Engineer: The target is the maltose acetyltransferase domain-containing protein from Lactobacillus intestinalis.

Target sequence: MDSDLEKMLAGQPHNPASPVLSQMSQLAHRLCRDYSLHTETDKVERDAILDKLFPDHKDGIHVQGPVNVDYGKFTHIGKEFFANFNFTVLDGASVTIGDNVCVGLM

Starting nanobody sequence: DVQLVESGGGVVQPGGSLRLSCVASGYSSDIFFAGWYRQAPGKEREKVAHIVGETYIRYADSAKGRFTISRDESKNTVYLQMNSLRPEDTAAYYCRAELLTDYDDYWGQGTLVTVSS

Backbone model:
């Protein structure tokens, strides 16, 4: 296991520019970009990207886009999450979002 | 390359129990996400449960209180303990995994669960 990834998950000082962490963030950023290229009518594609980007989410997720994350994998999302434009999460440490949360301009 | 093999399905009476296993092999980094999905005839595939890392466990409402997902890293195996089974649990059950350092989906071939008297 990569030691900087292990330190990051433990909430300890780590090097975010390590090869493993850099690769993970680049892949997450690619998913974010791909998400922005789909419109709301492309529900199947957008939902598939959200499942990859935020593997720990419950039902009812809506992300208007654009979306920006460090990794996505370390963001944990409850039921009926709504994010308006420009949702940004710097999940270099675990981020937990509860049920029925709205972020952005509503 | 990455292979997931499910086992443990079968025919059981209502109220019975089954334990599904998903053995993973051929991967180059740790498994980060593991989940169980099911597809009943004529229905869309649905998530039943997942485990992310070691601590983030989620269940579908239909599974809460009856099913338990767990993981044994020493055996590269993910389990689904299914108790108090009902006829509506009849489905093909699929294991899904994602590796820690990639974002591709890996799926098993499925194991059949039939709950009938």
């Amino acid at each position: 296991m990569d030691s900087d990834l292990e330190k990051m998950l433990a909430g300890q000082p780590h090097n975010p520019a390590s090869p493993v962490l850099s690769q993970m963030s680049q892949l997450a950023h690619r998913l974010c970009r791909d998400y922005s290229l789909h419109t709301e009518t492309d529900k199947v594609e957008r939902d598939a990207i959200l499942d990859k980007l935020f593997p720990d989410h419950k039902d009812g997720i809506h992300v208007q886009g654009p979306v920006n994350v460090d990794y996505g994998k370390f963001t944990h999302i409850g039921k009926e999450f709504f994010a308006n434009f420009n949702f940004t999460v710097l999940d270099g440490a675990s981020v937990t979002i509860g049920d029925n949360v709205c972020v952005g301009l509503m | 390359d990455v292979q997931l093999v499910e086992s443990g399905g079968g025919v059981v009476q209502p109220g019975g129990s089954l334990r599904l296993s998903c053995v993973a092999s051929g991967y180059s980094s740790d498994i980060f996400f593991a989940g169980w999905y099911r597809q009943a005839p004529g229905k869309e595939r649905e998530k039943v449960a997942h485990i992310v890392g070691e601590t983030y466990i989620r269940y579908a409402d239909s599974a809460k209180g009856r099913f338990t997902i767990s993981r044994d890293e020493s055996k590269n195996t993910v389990y689904l303990q299914m108790n108090s089974l009902r006829p509506e649990d009849t489905a093909a059950y699929y294991c899904r995994a994602e590796l820690l350092t990639d974002y591709d989906d890996y799926w098993g071939q499925g194991t059949l669960v039939t709950v009938s008297s």

Every structure and binding outcome here comes from computation rather than measurement.

Does Phe33Trp, in the binder's CDR1 and numbered sequentially along the chain, leave predicted binding unchanged?

Analyst: No, it goes down. Phe33 rests against the target's Pro55, and with tryptophan the complex cannot be modelled reliably. The larger ring may not fit there. The starting design remains the incumbent.

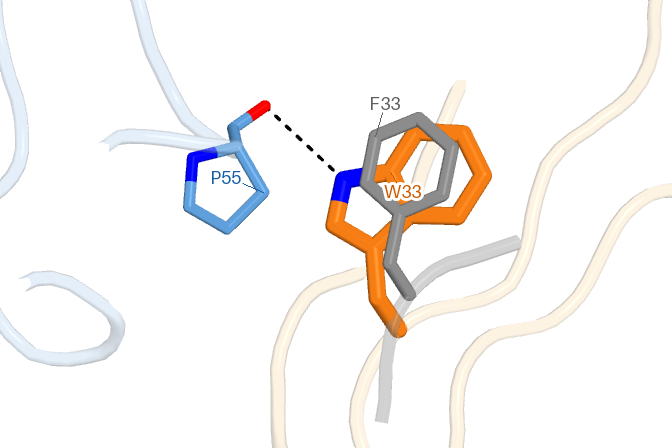
Phe33Trp beside target Pro55, with the old side chain gray, the new one orange and target residues blue. Dashes in these pictures mark polar contacts in a single prediction; a bond that most other predictions lack is treated as absent in the text.

Engineer: Sort Val52Leu with Tyr56Arg, both in CDR2, into one of three predicted bins: stronger binder, weaker binder or no change.

Analyst: Weaker binder, so both are dropped. Val52 touches target Asp56, while Tyr56 lies against target His76 and hydrogen-bonds to Ser94. The variant has no dependable placement, and this round cannot separate the two substitutions.

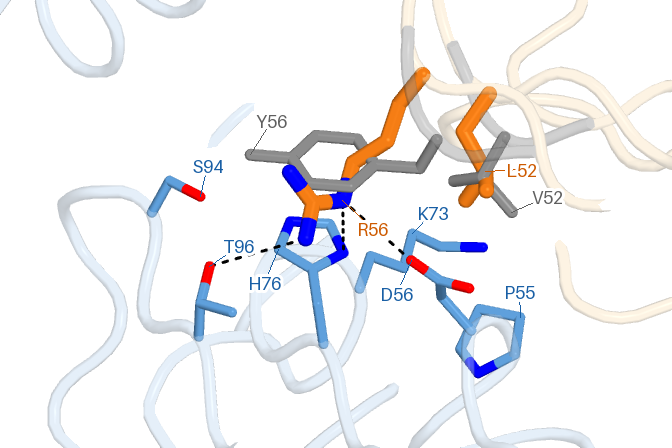
Val52Leu and Tyr56Arg with target Pro55, Asp56, His76 and Ser94.

Engineer: Will Leu100Asp, in CDR3, let the binder engage the target more strongly?

Analyst: No, less strongly, by the prediction. Leu100 meets the target's Leu5, and its backbone hydrogen-bonds to Lys73. Aspartate leaves the binding mode uncertain, plausibly because a charge suits that greasy neighbour poorly. Leucine stays.

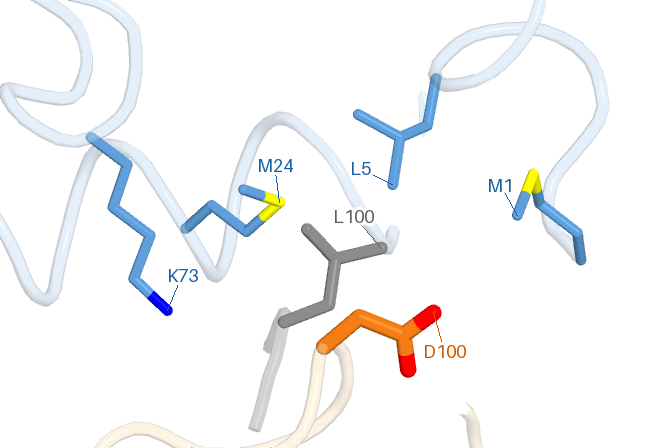
Leu100Asp laid onto the earlier design's pose, with target Met1, Leu5, Met24 and Lys73.

Engineer: Does Val52Thr leave modelled binding unchanged?

Analyst: Yes, essentially unchanged. Threonine has nearly valine's shape and still touches target Asp56. Elsewhere, binder residues 99 and 102 lose backbone hydrogen bonds to target Lys73, while Thr101 gains one to Gln23. With no net benefit, the incumbent stands.

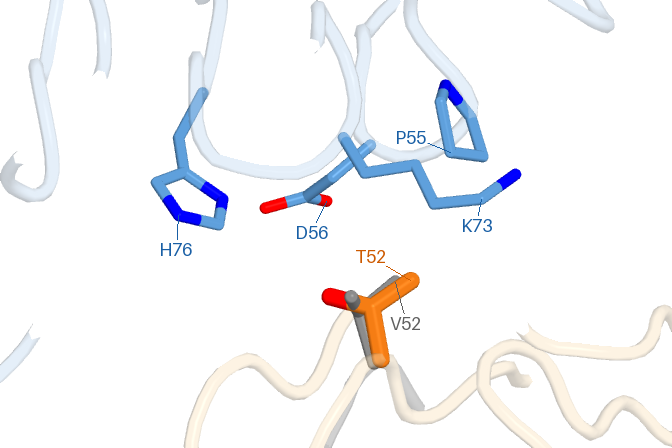
Val52Thr with target Pro55, Asp56, Lys73 and His76.

Engineer: Which predicted bin takes the CDR3 pair Leu99Phe and Tyr103Phe: stronger, weaker or no change?

Analyst: Weaker, and neither is kept. Leu99 bonds to target Lys73 through its backbone. Tyr103 nestles among the target's Leu27, Ala28 and Leu31 and hydrogen-bonds to the Tyr71 backbone. No trustworthy complex emerges, and either the missing hydroxyl at 103 or the added bulk at 99 could be responsible.

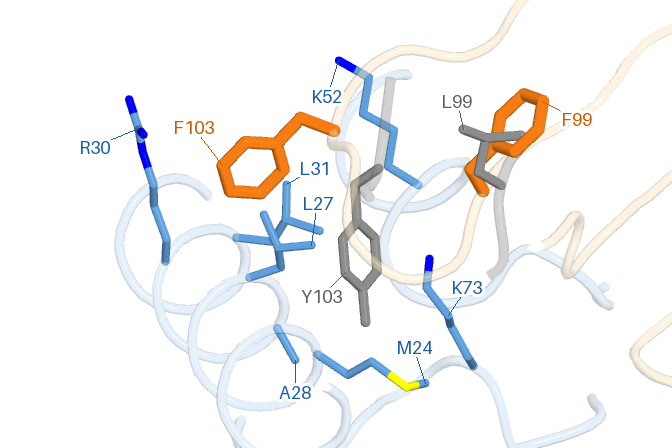
Leu99Phe and Tyr103Phe with target Leu27, Ala28, Leu31 and Lys73.

Engineer: Is Val52Lys expected to make the binder engage more strongly?

Analyst: No, less strongly. Lysine might seem a natural partner for target Asp56, which valine touches, but the model finds no convincing arrangement. The long chain may need more room than the site offers. Valine stays.

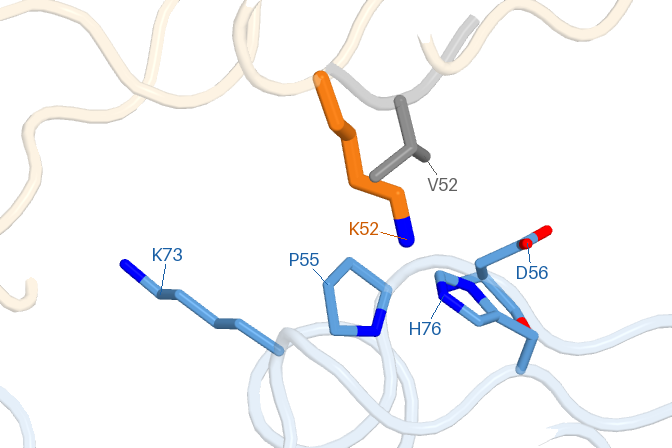
Val52Lys with target Pro55, Asp56, Lys73 and His76.

Engineer: Does Phe32Tyr, in CDR1, leave predicted binding where it is?

Analyst: No, it goes up by a lot. The ring keeps its contacts with target Pro55, Lys73 and Phe74, and the position gains a hydrogen bond to the Lys73 backbone. The added hydroxyl probably anchors a ring that already fits. Binder Leu100 also reaches target Phe74. This becomes the incumbent.

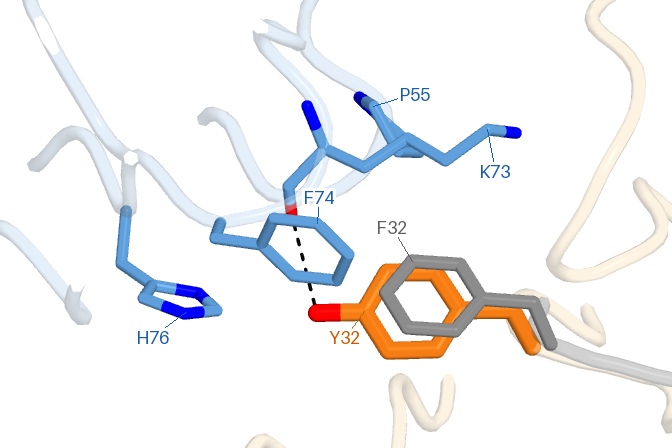
Phe32Tyr with target Pro55, Lys73, Phe74 and His76.

Engineer: Sort Val52Leu, alone this time: is the prediction stronger, weaker or no change?

Analyst: Much weaker, so it is discarded. Leucine touches target Pro55 as well as Asp56, but binder Tyr32 loses both its Pro55 contact and its bond to the Lys73 backbone. Binder Leu99 also loses its bond to Lys73. The bigger side chain seems to gain a contact at its neighbours' expense.

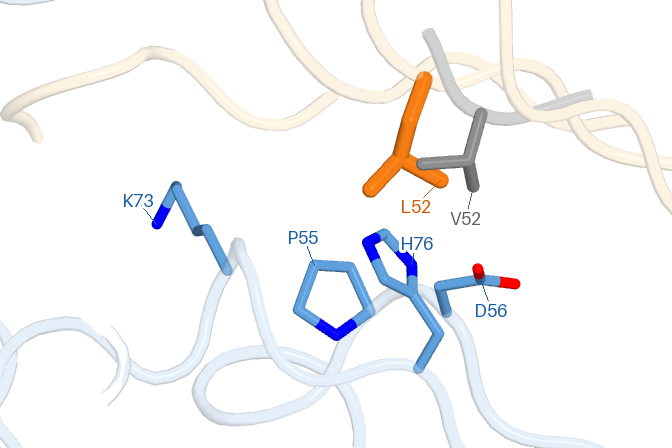
Val52Leu with target Pro55, Asp56, Lys73 and His76.

Engineer: Will Tyr56Lys give stronger engagement in the model?

Analyst: No, weaker. Tyr56 lies against target Asp56 and His76 and bonds to Ser94. With lysine the binder docks differently, and the new side chain meets target Asp51, Pro55 and His57, bonding to the His57 backbone. A flexible cation apparently cannot replace the flat ring, so tyrosine stays.

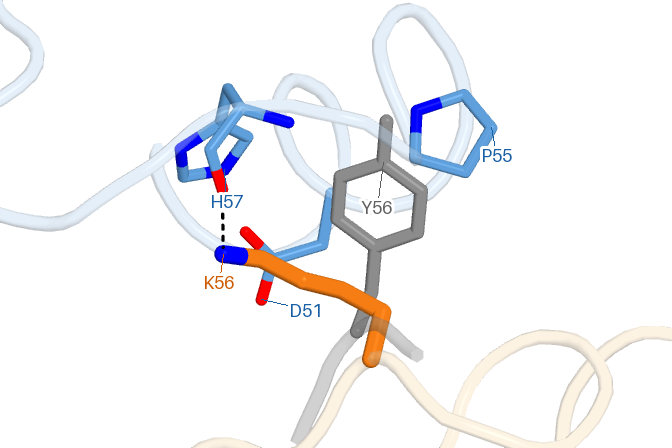
Tyr56Lys with target Asp51, Pro55 and His57, the old binder laid onto the new pose.

Engineer: Does Val52Ile leave computed binding unchanged?

Analyst: No, it falls sharply. Valine's contact with target Asp56 gives way to a complex too uncertain to interpret. Isoleucine is just one carbon larger, which, alongside leucine, lysine and threonine, suggests a tight size limit. The incumbent holds.

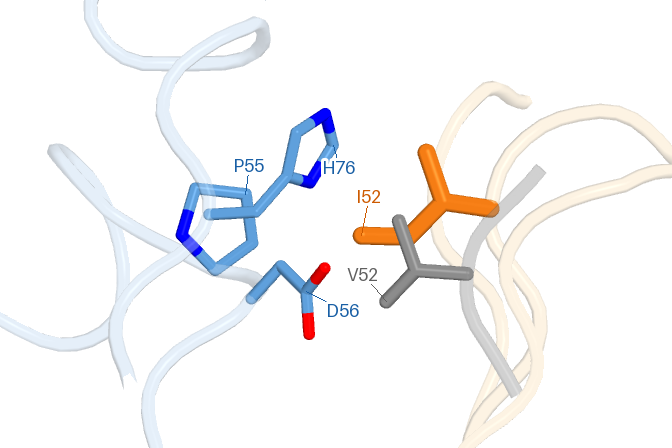
Val52Ile with target Pro55, Asp56 and His76.

Engineer: Where does the prediction put Leu99Met: stronger, weaker or no change?

Analyst: No real change. Both residues bond to target Lys73 through the backbone, which probably explains why the side chain matters little in this swap. Binder Glu98 loses a contact with target Pro55, and methionine is not adopted.

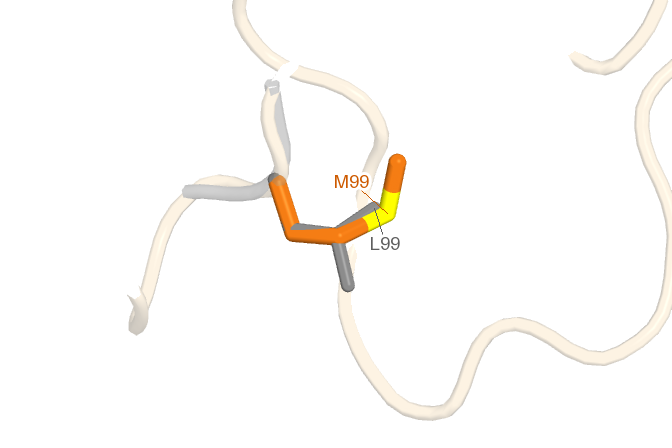
Leu99Met, with no target residue close enough to be drawn.

Engineer: Is the binder predicted to engage more strongly with Thr101Tyr, in CDR3?

Analyst: Yes, more strongly. Threonine touches target Met24, whereas tyrosine reaches Asp2, Leu5 and Val20 and hydrogen-bonds to the Asp2 backbone. The ring likely covers nonpolar surface that threonine is too short to reach. Binder Arg58 also gains a bond to the target's Ile77 backbone. This is the new incumbent.

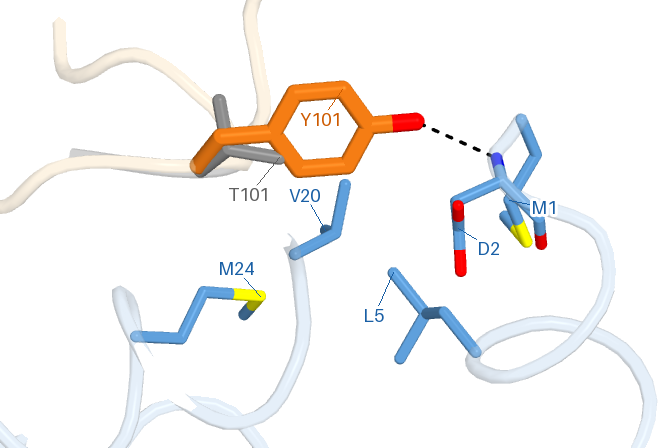
Thr101Tyr with target Asp2, Leu5, Val20 and Met24.

Engineer: Does Tyr56Arg by itself leave predicted binding unchanged?

Analyst: No, it drops steeply. As with lysine, the binder shifts position. Tyrosine's contacts with target Asp56, His76 and Ser94 give way to Asp51 and His57, including a bond to the His57 backbone. This again suggests the ring helps set the binder's orientation, and it stays.

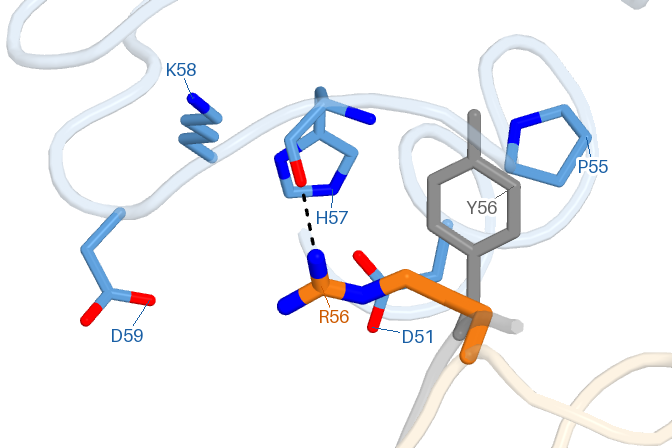
Tyr56Arg with target Asp51, Pro55 and His57, the old binder laid onto the new pose.

Engineer: Sort Arg58Tyr in CDR2 plus Asp102Tyr in CDR3: stronger, weaker or no change in the model?

Analyst: Stronger, and the pair enters the incumbent. Binder position 58 gives up its salt bridge with target Asp56 and its bond to Ile77. It now lies along target Lys58, Asp59 and Lys79, hydrogen-bonding to Asp59, and a neutral ring may suit those lysines better. Binder Tyr102 keeps the backbone bond to target Lys73 and adds contact with Gln23. Neither substitution can be credited alone.

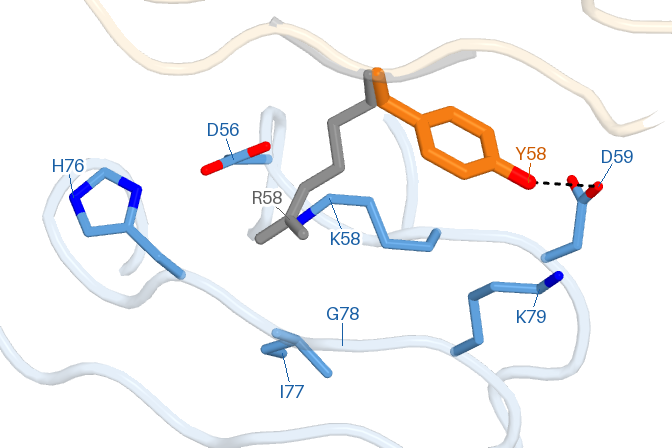
Arg58Tyr with target Asp56, Lys58, Asp59, Ile77 and Lys79.

Engineer: Will Tyr32Arg strengthen the predicted engagement?

Analyst: No, it weakens it greatly. Tyrosine fits against target Pro55, Lys73 and Phe74 and bonds to the Lys73 backbone, while arginine yields no credible docking. Losing the ring and putting a positive charge near a lysine could both hurt. Tyr32 remains.

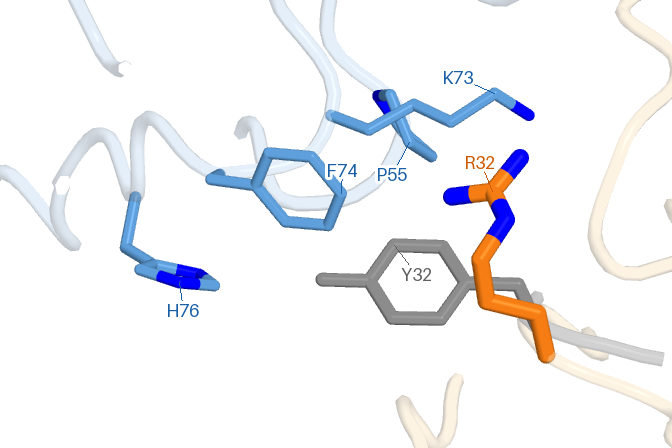
Tyr32Arg laid onto the earlier design's pose, with target Pro55, Lys73, Phe74 and His76.

Engineer: Does Tyr102Phe leave modelled binding unchanged?

Analyst: Yes, about the same. Phenylalanine keeps the contact with target Gln23 and the backbone bond to Lys73, so the hydroxyl looks dispensable here. The incumbent keeps tyrosine.

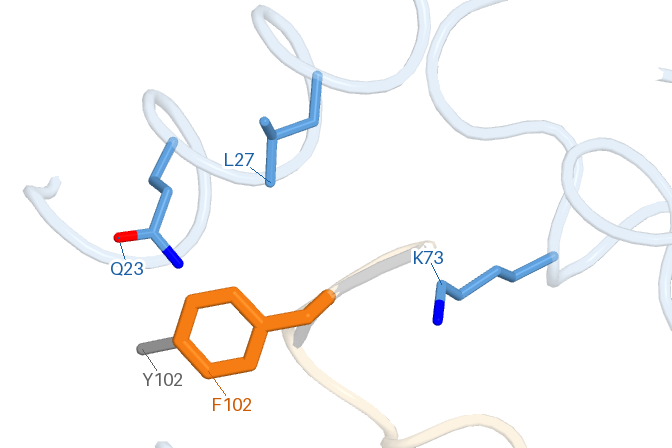
Tyr102Phe with target Gln23, Leu27 and Lys73.

Engineer: Which predicted bin takes Phe33Glu with Tyr103Glu: stronger, weaker or no change?

Analyst: Far weaker, and both are dropped. The binder docks differently, with Glu33 forming a salt bridge to target Lys73 and Glu103 one to Arg30. Gone are Phe33's contact with Pro55 and Tyr103's seat among the target's Met24, Leu27, Ala28, Leu31 and Leu53. The charge pairs apparently cannot repay that lost nonpolar contact, though each substitution's share is unknown.

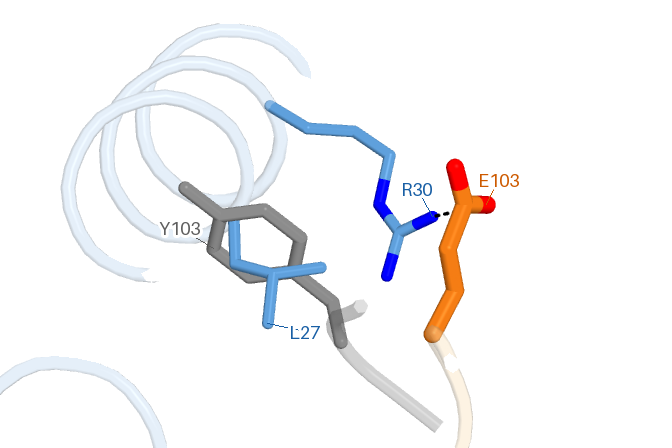
Tyr103Glu with target Leu27 and Arg30, the old binder laid onto the new pose.

Engineer: Which design is best overall?

Analyst: The incumbent carrying Phe32Tyr, Arg58Tyr, Thr101Tyr and Asp102Tyr. It is predicted to bind far better than the start, with a confidently modelled interface.

Final sequence: DVQLVESGGGVVQPGGSLRLSCVASGYSSDIYFAGWYRQAPGKEREKVAHIVGETYIYYADSAKGRFTISRDESKNTVYLQMNSLRPEDTAAYYCRAELLYYYDDYWGQGTLVTVSS

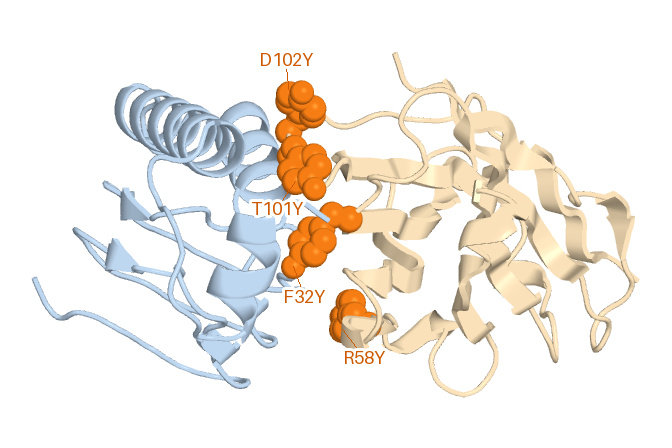
The whole final complex, target pale blue and binder pale orange, with side chains that differ from the start as orange spheres.

Engineer: What does this target want from a binder?

Analyst: The predictions favor aromatic rings on its exposed surfaces, often with a hydroxyl that can reach the backbone. Target Lys73 is the hub: binder Tyr32 bonds to its backbone, Glu98 pairs with its charge, and the main chain at binder positions 99, 100 and 102 hydrogen-bonds to it.

On the target's helices, the predictions favor Leu100 and Tyr101 near Leu5, and Tyr103 in the nonpolar patch around Leu27, although 103 is only ever changed alongside another position. Either tyrosine or phenylalanine serves at 102, and leucine or methionine at 99.

Along the target loop from Pro55 to Asp59, they favor Phe33, a small valine or threonine at 52, and Tyr56. Tyr58 fits there too, with its benefit seen only together with Tyr102.

They disfavor extra bulk at binder positions 33 and 52, positive charges in place of the rings at 32 and 56, aspartate at 100, and the glutamate pair at 33 and 103. A charged target residue nearby is not reason enough to give up a well-fitting side chain.